The target is a MarR family transcriptional regulator from Methanosarcina horonobensis, possibly just one domain of it. The binder, a nanobody, addresses a helical site where nonpolar side chains lie among many acidic ones.

Target sequence: MIDSKRDKLFEEIMQAGREESRLSILFRNLIAEKVGSNITDQECMDFLMEMGKATPGDLARITGLTTGAITSVIDRLERAGFVKRERDTKDRRKVFVKPIAGSAEKAEKVYSSFVEDMLQYMDKYSDSELELIRDHYQNMAKIFARQIEKLNQEK

Starting nanobody: QVQLVETGGGLVQAGGSLRLSCAASGNIDSILKTGWFRQAPGKQRELVAAILENGRINYADSVKGRFTISRDNTKGSVYLQMNSLKPEDTAVYYCAALQVGFWYKIKTYWGRGTQVTVSS

Co-folded model of the target and the binder:
């Protein structure tokens, strides 16, 4: 009735997931530190890299952070050489935040090294095995999202 | 943002050679992998060759020994030398580049493609 092999595999999967999570957090913290930053500031930088430019108000709306928190993030990123403030040529009262070209190169090289290892590691899997791995991560994200929603609904 | 421009396509007789070039511009500092794909009429797009930043190279079985991928680090260009061309190699050839960003963000950029036609 109870499959002891299946129960043992479940324990091993959960323990491996726990270790992966711990190492992922440490890895991301170390990368942020190496570029003179922290994880929160680098998330804002990632959004700016995607959009090309944004106003502080845009950043506050997208992140959910207060205006003061966003100002502090922008100040830190500017001091670290990641972004600059520029005035809009059409409305001089408007200020845009723009990424400085090449400023993220150091962090991007570290992430590239990790992705390179992942690509090489995954070469040994068939397409159907890779689909199973993809499905696992997608389902884990859905489980986390549902659990986060439950916590956000608590007073 | 990355733009890719392919050049070097054309018409060639079977047994001949062509050299494709892929020029990348824009924010190219975090490109991990550049490769060539091809799509023949009525077929799905398929990998031809790829080169990683660390120099590792992959080829499709159908082109091994005939095609060579290389990179010019000075110009940031990637090349595909195609020798011993066969009519079956007729396709639009696309350059593609894989960029890695923060938090393992993966983005693939594609060129517009260049036509290669091999006559019998």
């Amino acid at each position: 009735m109870i499959d002891s092999k299946r129960d043992k595999l479940f324990e091993e999967i959960m323990q491996a997931g726990r270790e992966e999570s711990r190492l992922s957090i440490l890895f991301r913290n170390l990368i942020a530190e190496k570029v003179g930053s922290n994880i929160t500031d680098q998330e804002c930088m990632d959004f700016l890299m995607e959009m090309g430019k944004a106003t502080p108000g845009d950043l506050a709306r997208i992140t959910g952070l207060t205006t003061g928190a966003i100002t502090s993030v922008i100040d830190r990123l500017e001091r670290a050489g990641f972004v600059k403030r520029e005035r809009d040529t059409k409305d001089r009262r408007k200020v845009f935040v723009k990424p400085i070209a090449g400023s993220a190169e150091k962090a991007e090289k570290v992430y590239s090294s990790f992705v390179e290892d992942m690509l090489q590691y995954m070469d040994k899997y068939s397409d159907s095995e890779l689909e199973l791995i993809r499905d696992h991560y997608q389902n884990m994200a859905k489980i986390f999202a549902r659990q986060i929603e439950k916590l956000n609904q608590e007073k | 943002q990355v733009q890719l421009v392919e050049t070097g396509g054309g018409l060639v007789q079977a047994g001949g050679s062509l050299r494709l070039s892929c020029a990348a511009s824009g924010n190219i500092d975090s490109i991990l992998k550049t490769g060539w794909f091809r799509q023949a009429p009525g077929k799905q797009r398929e990998l031809v060759a790829a080169i990683l930043e660390n120099g590792r190279i992959n080829y499709a079985d159908s082109v091994k020994g005939r095609f060579t991928i290389s990179r010019d680090n000075t110009k940031g260009s990637v090349y595909l030398q195609m020798n011993s061309l066969k009519p079956e190699d007729t396709a639009v050839y696309y350059c593609a580049a894989l960029q890695v960003g923060f938090w393992y963000k993966i983005k693939t950029y594609w060129g517009r493609g260049t036509q290669v036609t091999v006559s019998s």

At the start, the binder's CDR3 loop lies against target residues including Arg28, Asp46, Tyr111 and Val115, while CDR1 and CDR2 meet the target between Glu105 and Asp123. Every structure and effect described here comes from computational prediction, not measurement. Each trial mutates the parent sequence, meaning the best design so far.

Are Arg56His and Gly101His likely to harm binding?

Prediction: Yes, likely harmful. Arg56 in CDR2 forms a salt bridge with the target's Asp123, whereas the shorter, mostly uncharged histidine finds no lasting partner. In CDR3, His101 only grazes the target, as glycine does, so it seems to offer no compensation.

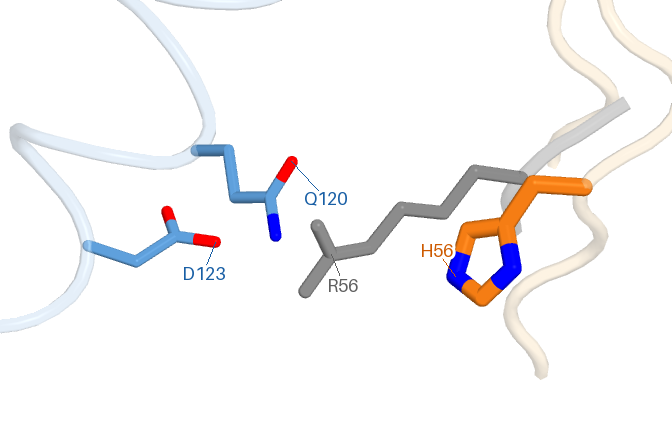
Arg56His near target Gln120 and Asp123, with the old side chain gray, the new one orange and target residues blue. The close-ups each come from a single predicted structure, whose polar contacts are dashed; a bond that most other predictions lack is treated as absent in the text.

Do Asp29Ser, Lys33Gln and Trp103Tyr raise binding?

Prediction: They don't; computed binding is about flat, and the parent sequence stays. Ser29 removes a negative charge from beside the target's Glu105, and position 33, also in CDR1, remains out of contact. In CDR3, Tyr103 hydrogen bonds to target Arg28 and trades Ile39 and Glu43 for Asp46. The binder's Arg56 loses its salt bridge, so gains and losses may cancel.

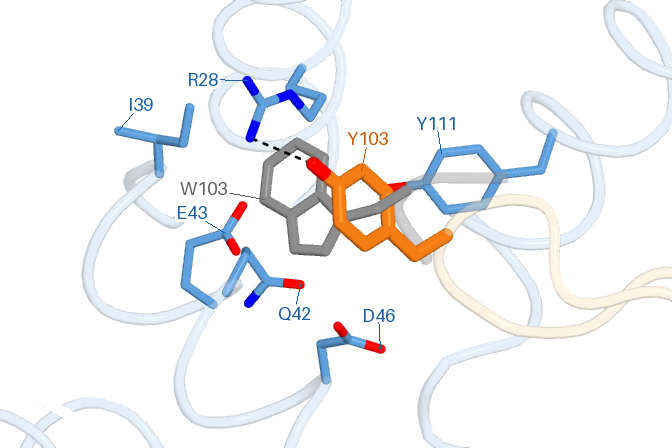
Trp103Tyr with target Arg28, Ile39, Glu43, Asp46 and Tyr111.

Are Leu32Phe, Val100Pro and Phe102Met bad news for binding?

Prediction: Yes, expected binding suffers badly. In the parent sequence, Leu32 and Val100 both rest on the target's Val115, and Phe102 covers a broad patch including target Met45 and Tyr111. The variant cannot be placed reliably, so no new contacts explain the result, though proline might distort CDR3.

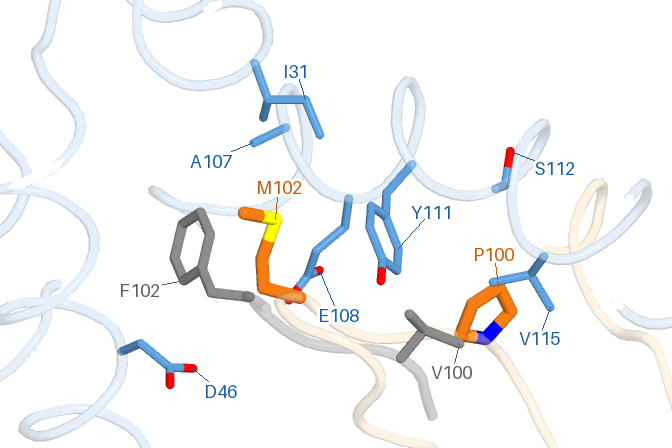
Phe102Met and Val100Pro with target Asp46, Tyr111, Ser112 and Val115.

Is the variant with Glu53Ser, Phe102Gly and Ile106Val an improvement or a regression?

Prediction: An improvement in modelled binding, and all three mutations are carried forward. Gly102 gives up phenylalanine's broad contact, but the pose shifts and the binder's Trp103 gains target Ser24, Phe27 and Phe114. Val106 keeps the contact with target Val115, while Ser53 in CDR2 removes an acid near target Glu116. A better seated tryptophan and less repulsion may both contribute.

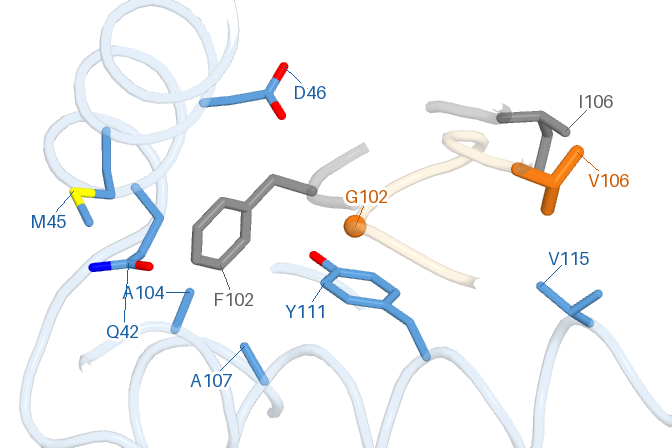
Phe102Gly and Ile106Val with target Met45, Asp46, Tyr111 and Val115.

How should the variant with Arg56Tyr, Gly101Leu and Trp103Tyr rank against the parent sequence?

Prediction: Far below it in computed binding. Arg56 now only brushes the target's Gln120, whereas Tyr56 lies against it and hydrogen bonds to target Asp123. Leu101 adds little contact. Tyr103 loses target Ser24, Phe27 and Phe114, and the binder's Val100 leaves target Tyr111 and Ser112, suggesting that CDR3 losses outweigh CDR2 gains.

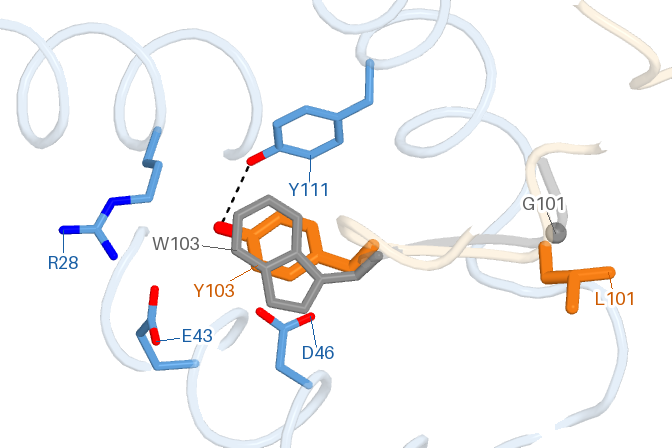
Trp103Tyr and Gly101Leu, with the old binder laid onto the new pose, near target Arg28, Asp46 and Tyr111.

Are Leu32Phe and Tyr104Ile likely to be harmful to binding?

Prediction: Yes, likely very harmful. The larger Phe32 exchanges the target's Val115 for Leu119, and the binder's Val106 also comes off that valine. Ile104 in CDR3 still meets target Phe114, but without an aromatic ring. Poorer nonpolar fit is plausible, although neither mutation can be singled out.

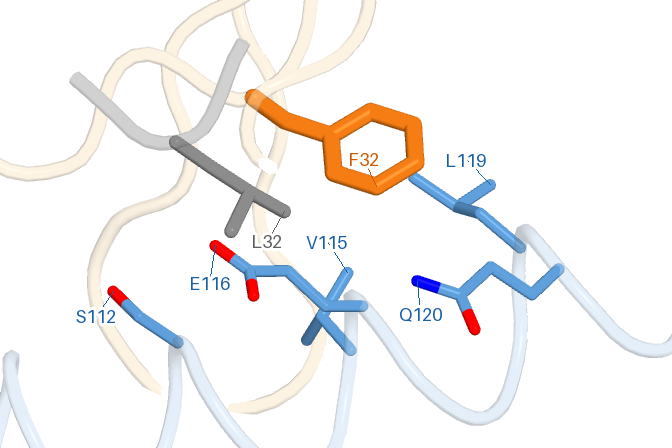
Leu32Phe with target Val115, Glu116 and Leu119.

Do Leu32Val and Arg56Tyr raise binding?

Prediction: They do, as modelled, and both join the parent sequence. The smaller Val32 touches the target's Ser112 in place of Val115, and its binder neighbour Lys33 reaches target Leu119. Tyr56 again lies on target Gln120 and hydrogen bonds to Asp123, a double role that suits a ring bearing a hydroxyl. The hydrogen bond to target Glu116 passes from binder Asn54 to Ser53.

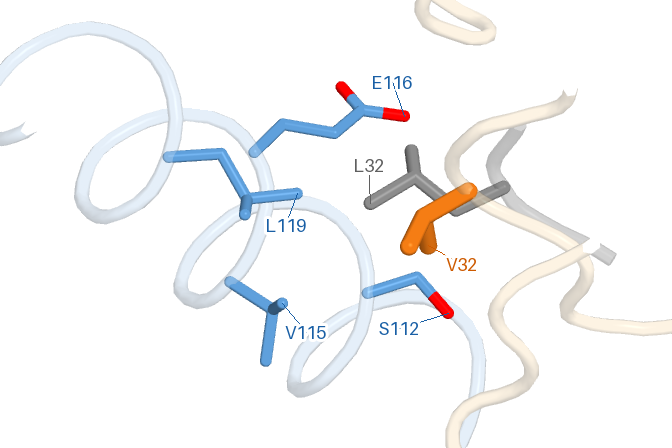
Leu32Val with target Ser112, Val115, Glu116 and Leu119.

Do Thr34Ile, Asn58Ser and Trp103Tyr spell trouble for binding?

Prediction: Yes, predicted binding suffers. Position 34 in CDR1 makes no stable target contact either way. Ser58 in CDR2 drops asparagine's hydrogen bond to the target's Asp123, and Tyr103 keeps target Tyr111 but loses Phe27 and Arg28. The smaller ring may fill this patch less well here.

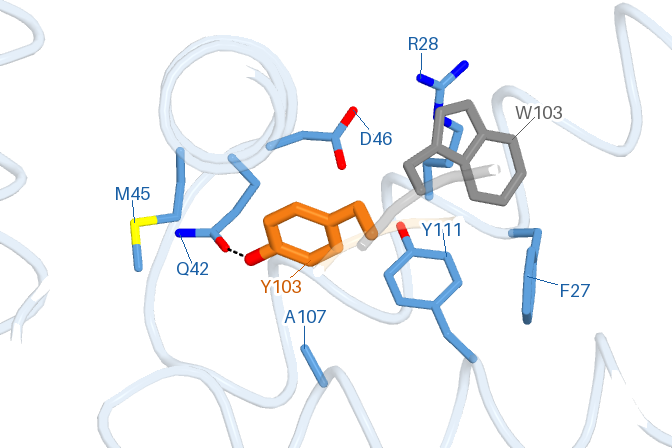
Trp103Tyr with target Phe27, Arg28 and Tyr111.

Do Val32Leu, Asn58Tyr and Gly102Ser amount to an improvement or a regression?

Prediction: A large regression in expected binding. Leu32 regains the target's Val115, and Ser102 settles against target Tyr111. However, Tyr58 has no stable contact, binder Tyr56 loses target Gln120 and Asp123, and binder Lys33 leaves target Leu119. Losing both CDR2 hydrogen bonds to that aspartate may cost more than the new packing returns.

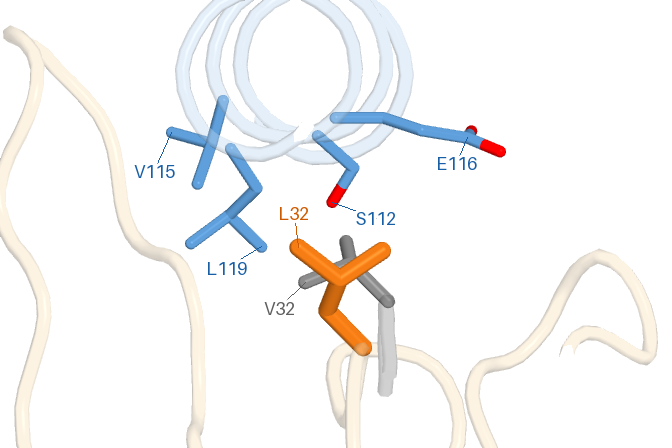
Val32Leu with target Ser112, Val115, Glu116 and Leu119.

Where does the variant with Lys33Leu, Tyr56Leu and Trp103Leu rank against the parent sequence?

Prediction: Far below it in modelled binding. The replaced residues tie all three loops to the target, respectively at its Leu119, its Gln120 and Asp123, and its Phe27, Arg28 and Tyr111. No dependable pose emerges, so one can only infer that leucine substitutes poorly at one or more of them.

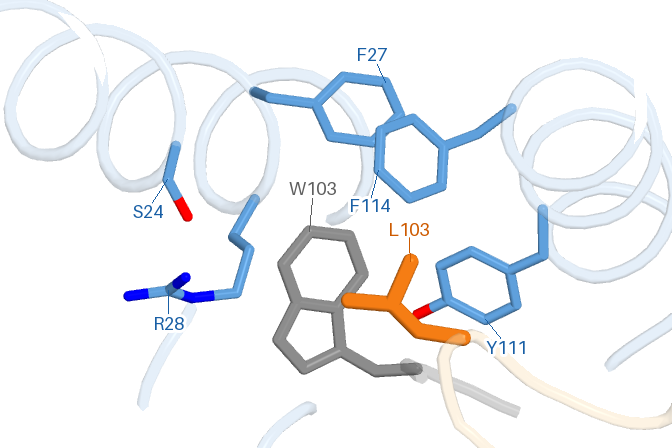
Trp103Leu with target Phe27, Arg28, Tyr111 and Phe114.

Is binding likely to be harmed by Asp29Tyr and Leu98Val?

Prediction: Yes, harm is expected. Tyr29 removes the like charge near the target's Glu105 but only skims the surface. Shortening Leu98 in CDR3 loses target Leu119, and the binder's Trp103 slips off target Phe27 and Tyr111. Binder Tyr104 picks up target Ser24 and Phe27, apparently without making up the difference.

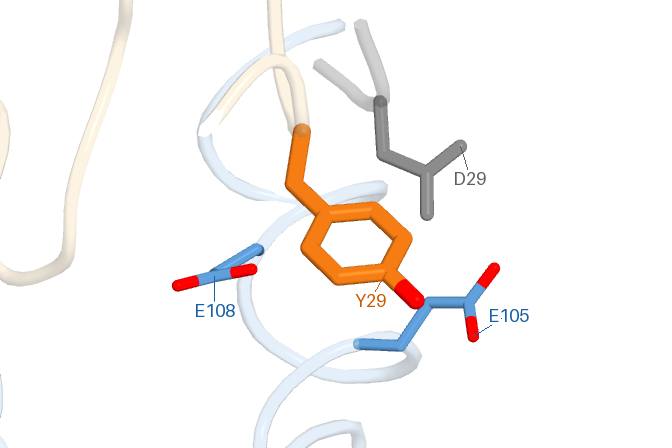
Asp29Tyr with target Glu105 and Glu108.

Does binding rise with Val32Asp, Asn54Asp and Val106Ile?

Prediction: It doesn't; computed binding falls sharply. In the parent sequence, Val32 and Asn54 both touch the target's Glu116, and Val106 touches its Val115. The variant has no trustworthy pose, but repulsion between that glutamate and two new carboxylates is a reasonable guess.

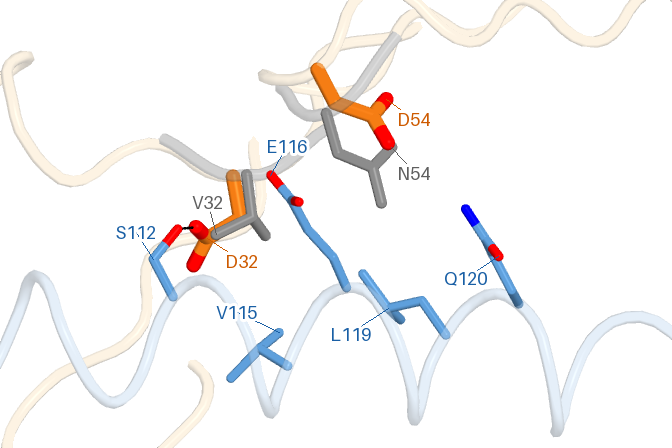
Val32Asp and Asn54Asp with target Ser112, Glu116 and Gln120.

Are Asn58Ser, Gly101Leu and Lys105Val bad news for binding?

Prediction: No, good news: predicted binding rises, and all three enter the parent sequence. Leu101 reaches the target's Met49, a nonpolar partner that glycine misses. Lys105 in CDR3 by now only grazes target Glu50, whereas valine sits against both Asp46 and Glu50. The binder's Trp103 adds a backbone hydrogen bond to target Asp46. These gains seem to outweigh the bond to target Asp123 that Ser58 gives up.

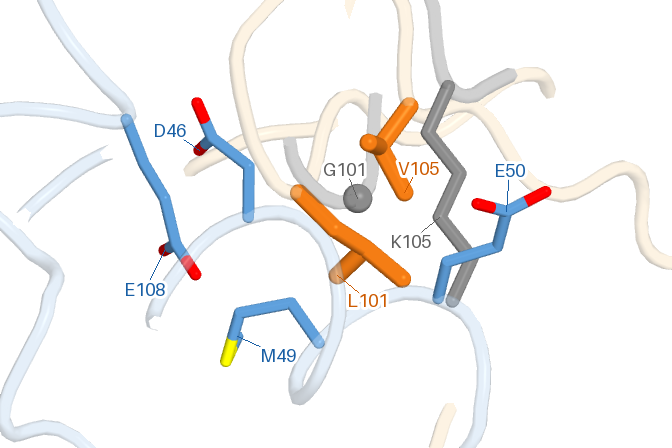
Lys105Val and Gly101Leu with target Asp46, Met49 and Glu50.

Is the variant with Asp29Ser and Trp103Tyr an improvement or a regression?

Prediction: Neither; its modelled binding is about on par, and it is not adopted. Tyr103 preserves tryptophan's contacts with the target's Phe27, Arg28, Asp46, Tyr111 and Phe114, and adds a hydrogen bond to its Ser24. Ser29 again removes the charge near target Glu105, with no evident net benefit.

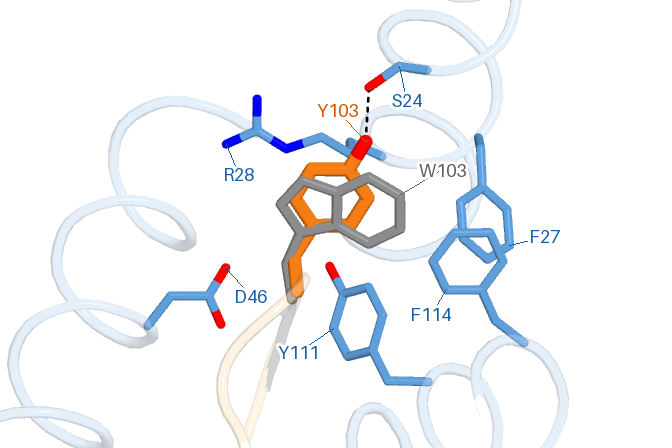
Trp103Tyr with target Ser24, Phe27, Arg28, Tyr111 and Phe114.

How should the variant with Trp103Tyr and Tyr104Leu rank against the parent sequence?

Prediction: Below it in expected binding. Tyr103 leaves the target's Phe27, Arg28 and Phe114 for a patch around its Ile31, Gln42 and Met45. Leu104 abandons target Phe114 and Met118 for Tyr111 and a backbone hydrogen bond to Asp46. Since Tyr103 stays put in the previous trial, the ring at binder position 104 may help hold the loop in place.

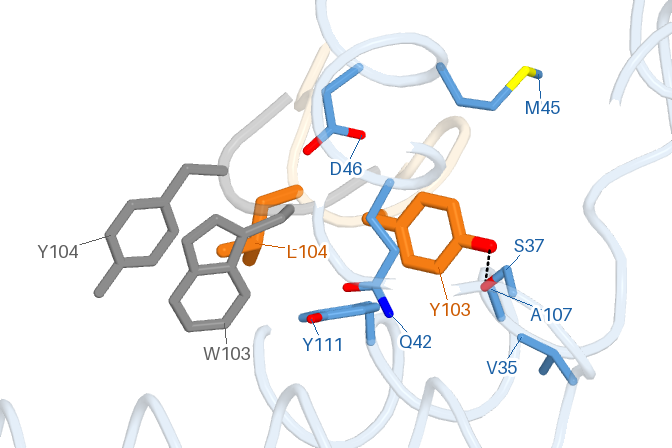
Trp103Tyr and Tyr104Leu with target Ser37, Gln42, Met45, Asp46 and Tyr111.

Are Asn54Phe, Gly102Gln and Trp103Asn likely to harm binding?

Prediction: Yes, severe harm is expected. Phenylalanine lacks the polar side chain with which binder Asn54 bonds to the target's Gln120, glutamine adds bulk at position 102, and asparagine has none of tryptophan's broad aromatic face. Any of these could matter, but the modelled pose is too uncertain to tell.

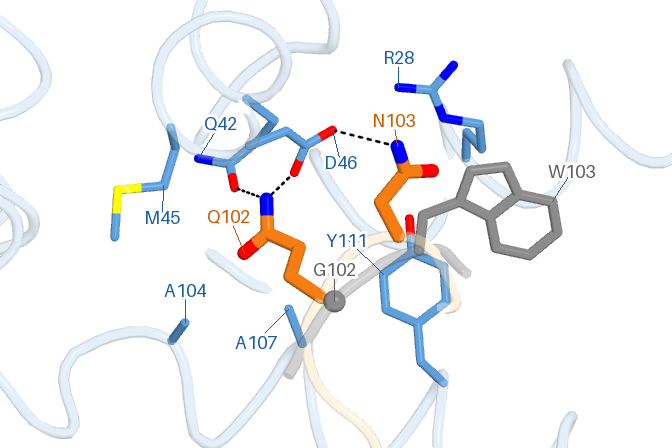
Trp103Asn and Gly102Gln with target Arg28, Gln42, Asp46 and Tyr111.

Do Asn54Ser and Trp103Tyr raise binding?

Prediction: They don't; computed binding is roughly unchanged, and the parent sequence stays. Like asparagine, Ser54 hydrogen bonds to the target's Glu116 and Gln120. Tyr103 takes tryptophan's place among target Phe27, Tyr111 and Phe114 and bonds to Ser24. Both mutations appear to conserve the chemistry that matters.

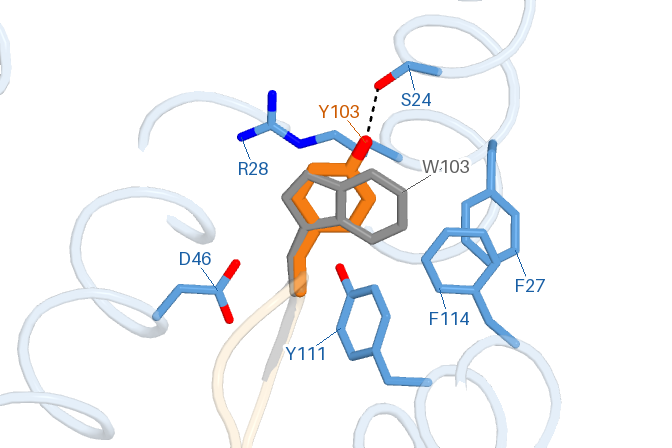
Trp103Tyr with target Ser24, Phe27, Asp46, Tyr111 and Phe114.

Do Leu101Tyr and Trp103Tyr spell trouble for binding?

Prediction: Yes, predicted binding suffers greatly. Tyr101 only brushes the target's Met49, and Tyr103 moves from target Phe27, Arg28 and Phe114 toward Gln42 and Met45. Binder Val100, Tyr104 and Val105 lose target Tyr111, Met118 and Asp46, respectively. Because this parent sequence tolerates Tyr103 in other pairings, the bulky Tyr101, alone or in combination, probably unsettles the loop.

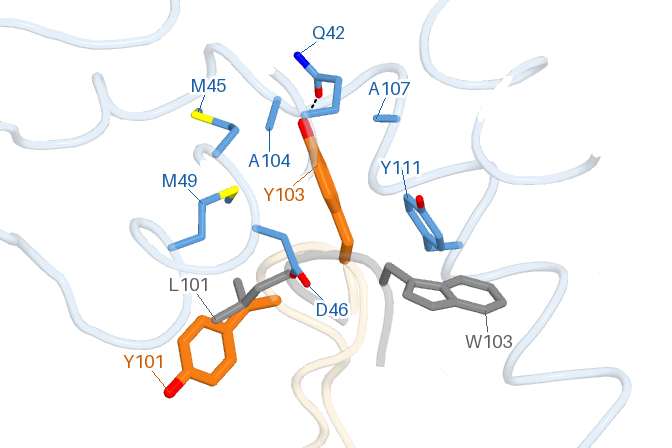
Trp103Tyr and Leu101Tyr with target Gln42, Met45, Asp46, Met49 and Tyr111.

Which design is best overall?

It is the one from the thirteenth trial, carrying Leu32Val, Glu53Ser, Arg56Tyr, Asn58Ser, Gly101Leu, Phe102Gly, Lys105Val and Ile106Val. Its predicted binding is far better than that of the start, and its interface is modelled with confidence.

Final nanobody: QVQLVETGGGLVQAGGSLRLSCAASGNIDSIVKTGWFRQAPGKQRELVAAILSNGYISYADSVKGRFTISRDNTKGSVYLQMNSLKPEDTAVYYCAALQVLGWYVVKTYWGRGTQVTVSS

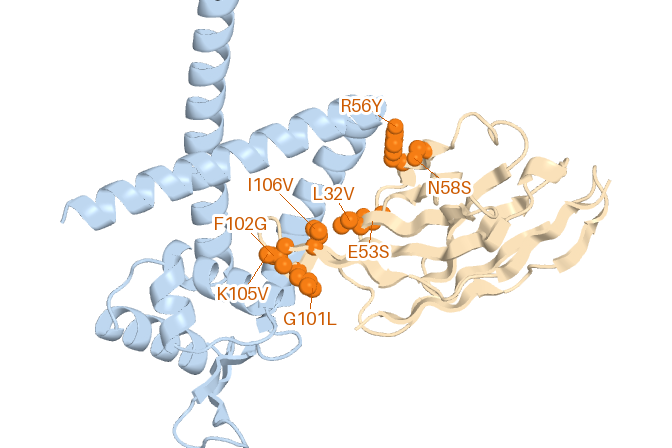
The whole final complex, with the target pale blue, the binder pale orange and side chains that differ from the start as orange spheres.

What does this target want from a binder?

The predictions favor an aromatic core in CDR3: Trp103 against the target's Phe27, Arg28, Tyr111 and Phe114, and Tyr104 against its Phe114 and Met118. Tyrosine can serve at 103, but appears in no improved variant and often moves when nearby residues change. Around this core they favor glycine at 102 and aliphatic side chains, with Val100 on target Tyr111 and Val115, Leu101 on target Met49, and Val105 on target Asp46 and Glu50.

Elsewhere they favor a compact Val32, with binder Lys33, Leu52 and Leu98 around the target's Leu119. In CDR2, small neutral polar residues at 53 and 54 bond to target Glu116, and Tyr56 spans target Gln120 and Asp123.

They disfavor acids facing target Glu116, phenylalanine at binder position 32, bulky rings at 101, and nonaromatic residues at 103 or 104. These preferences are inferred from combined mutations, and context matters: Arg56Tyr, Asn58Ser and Gly101Leu each appear in a poorer variant as well as in the best one.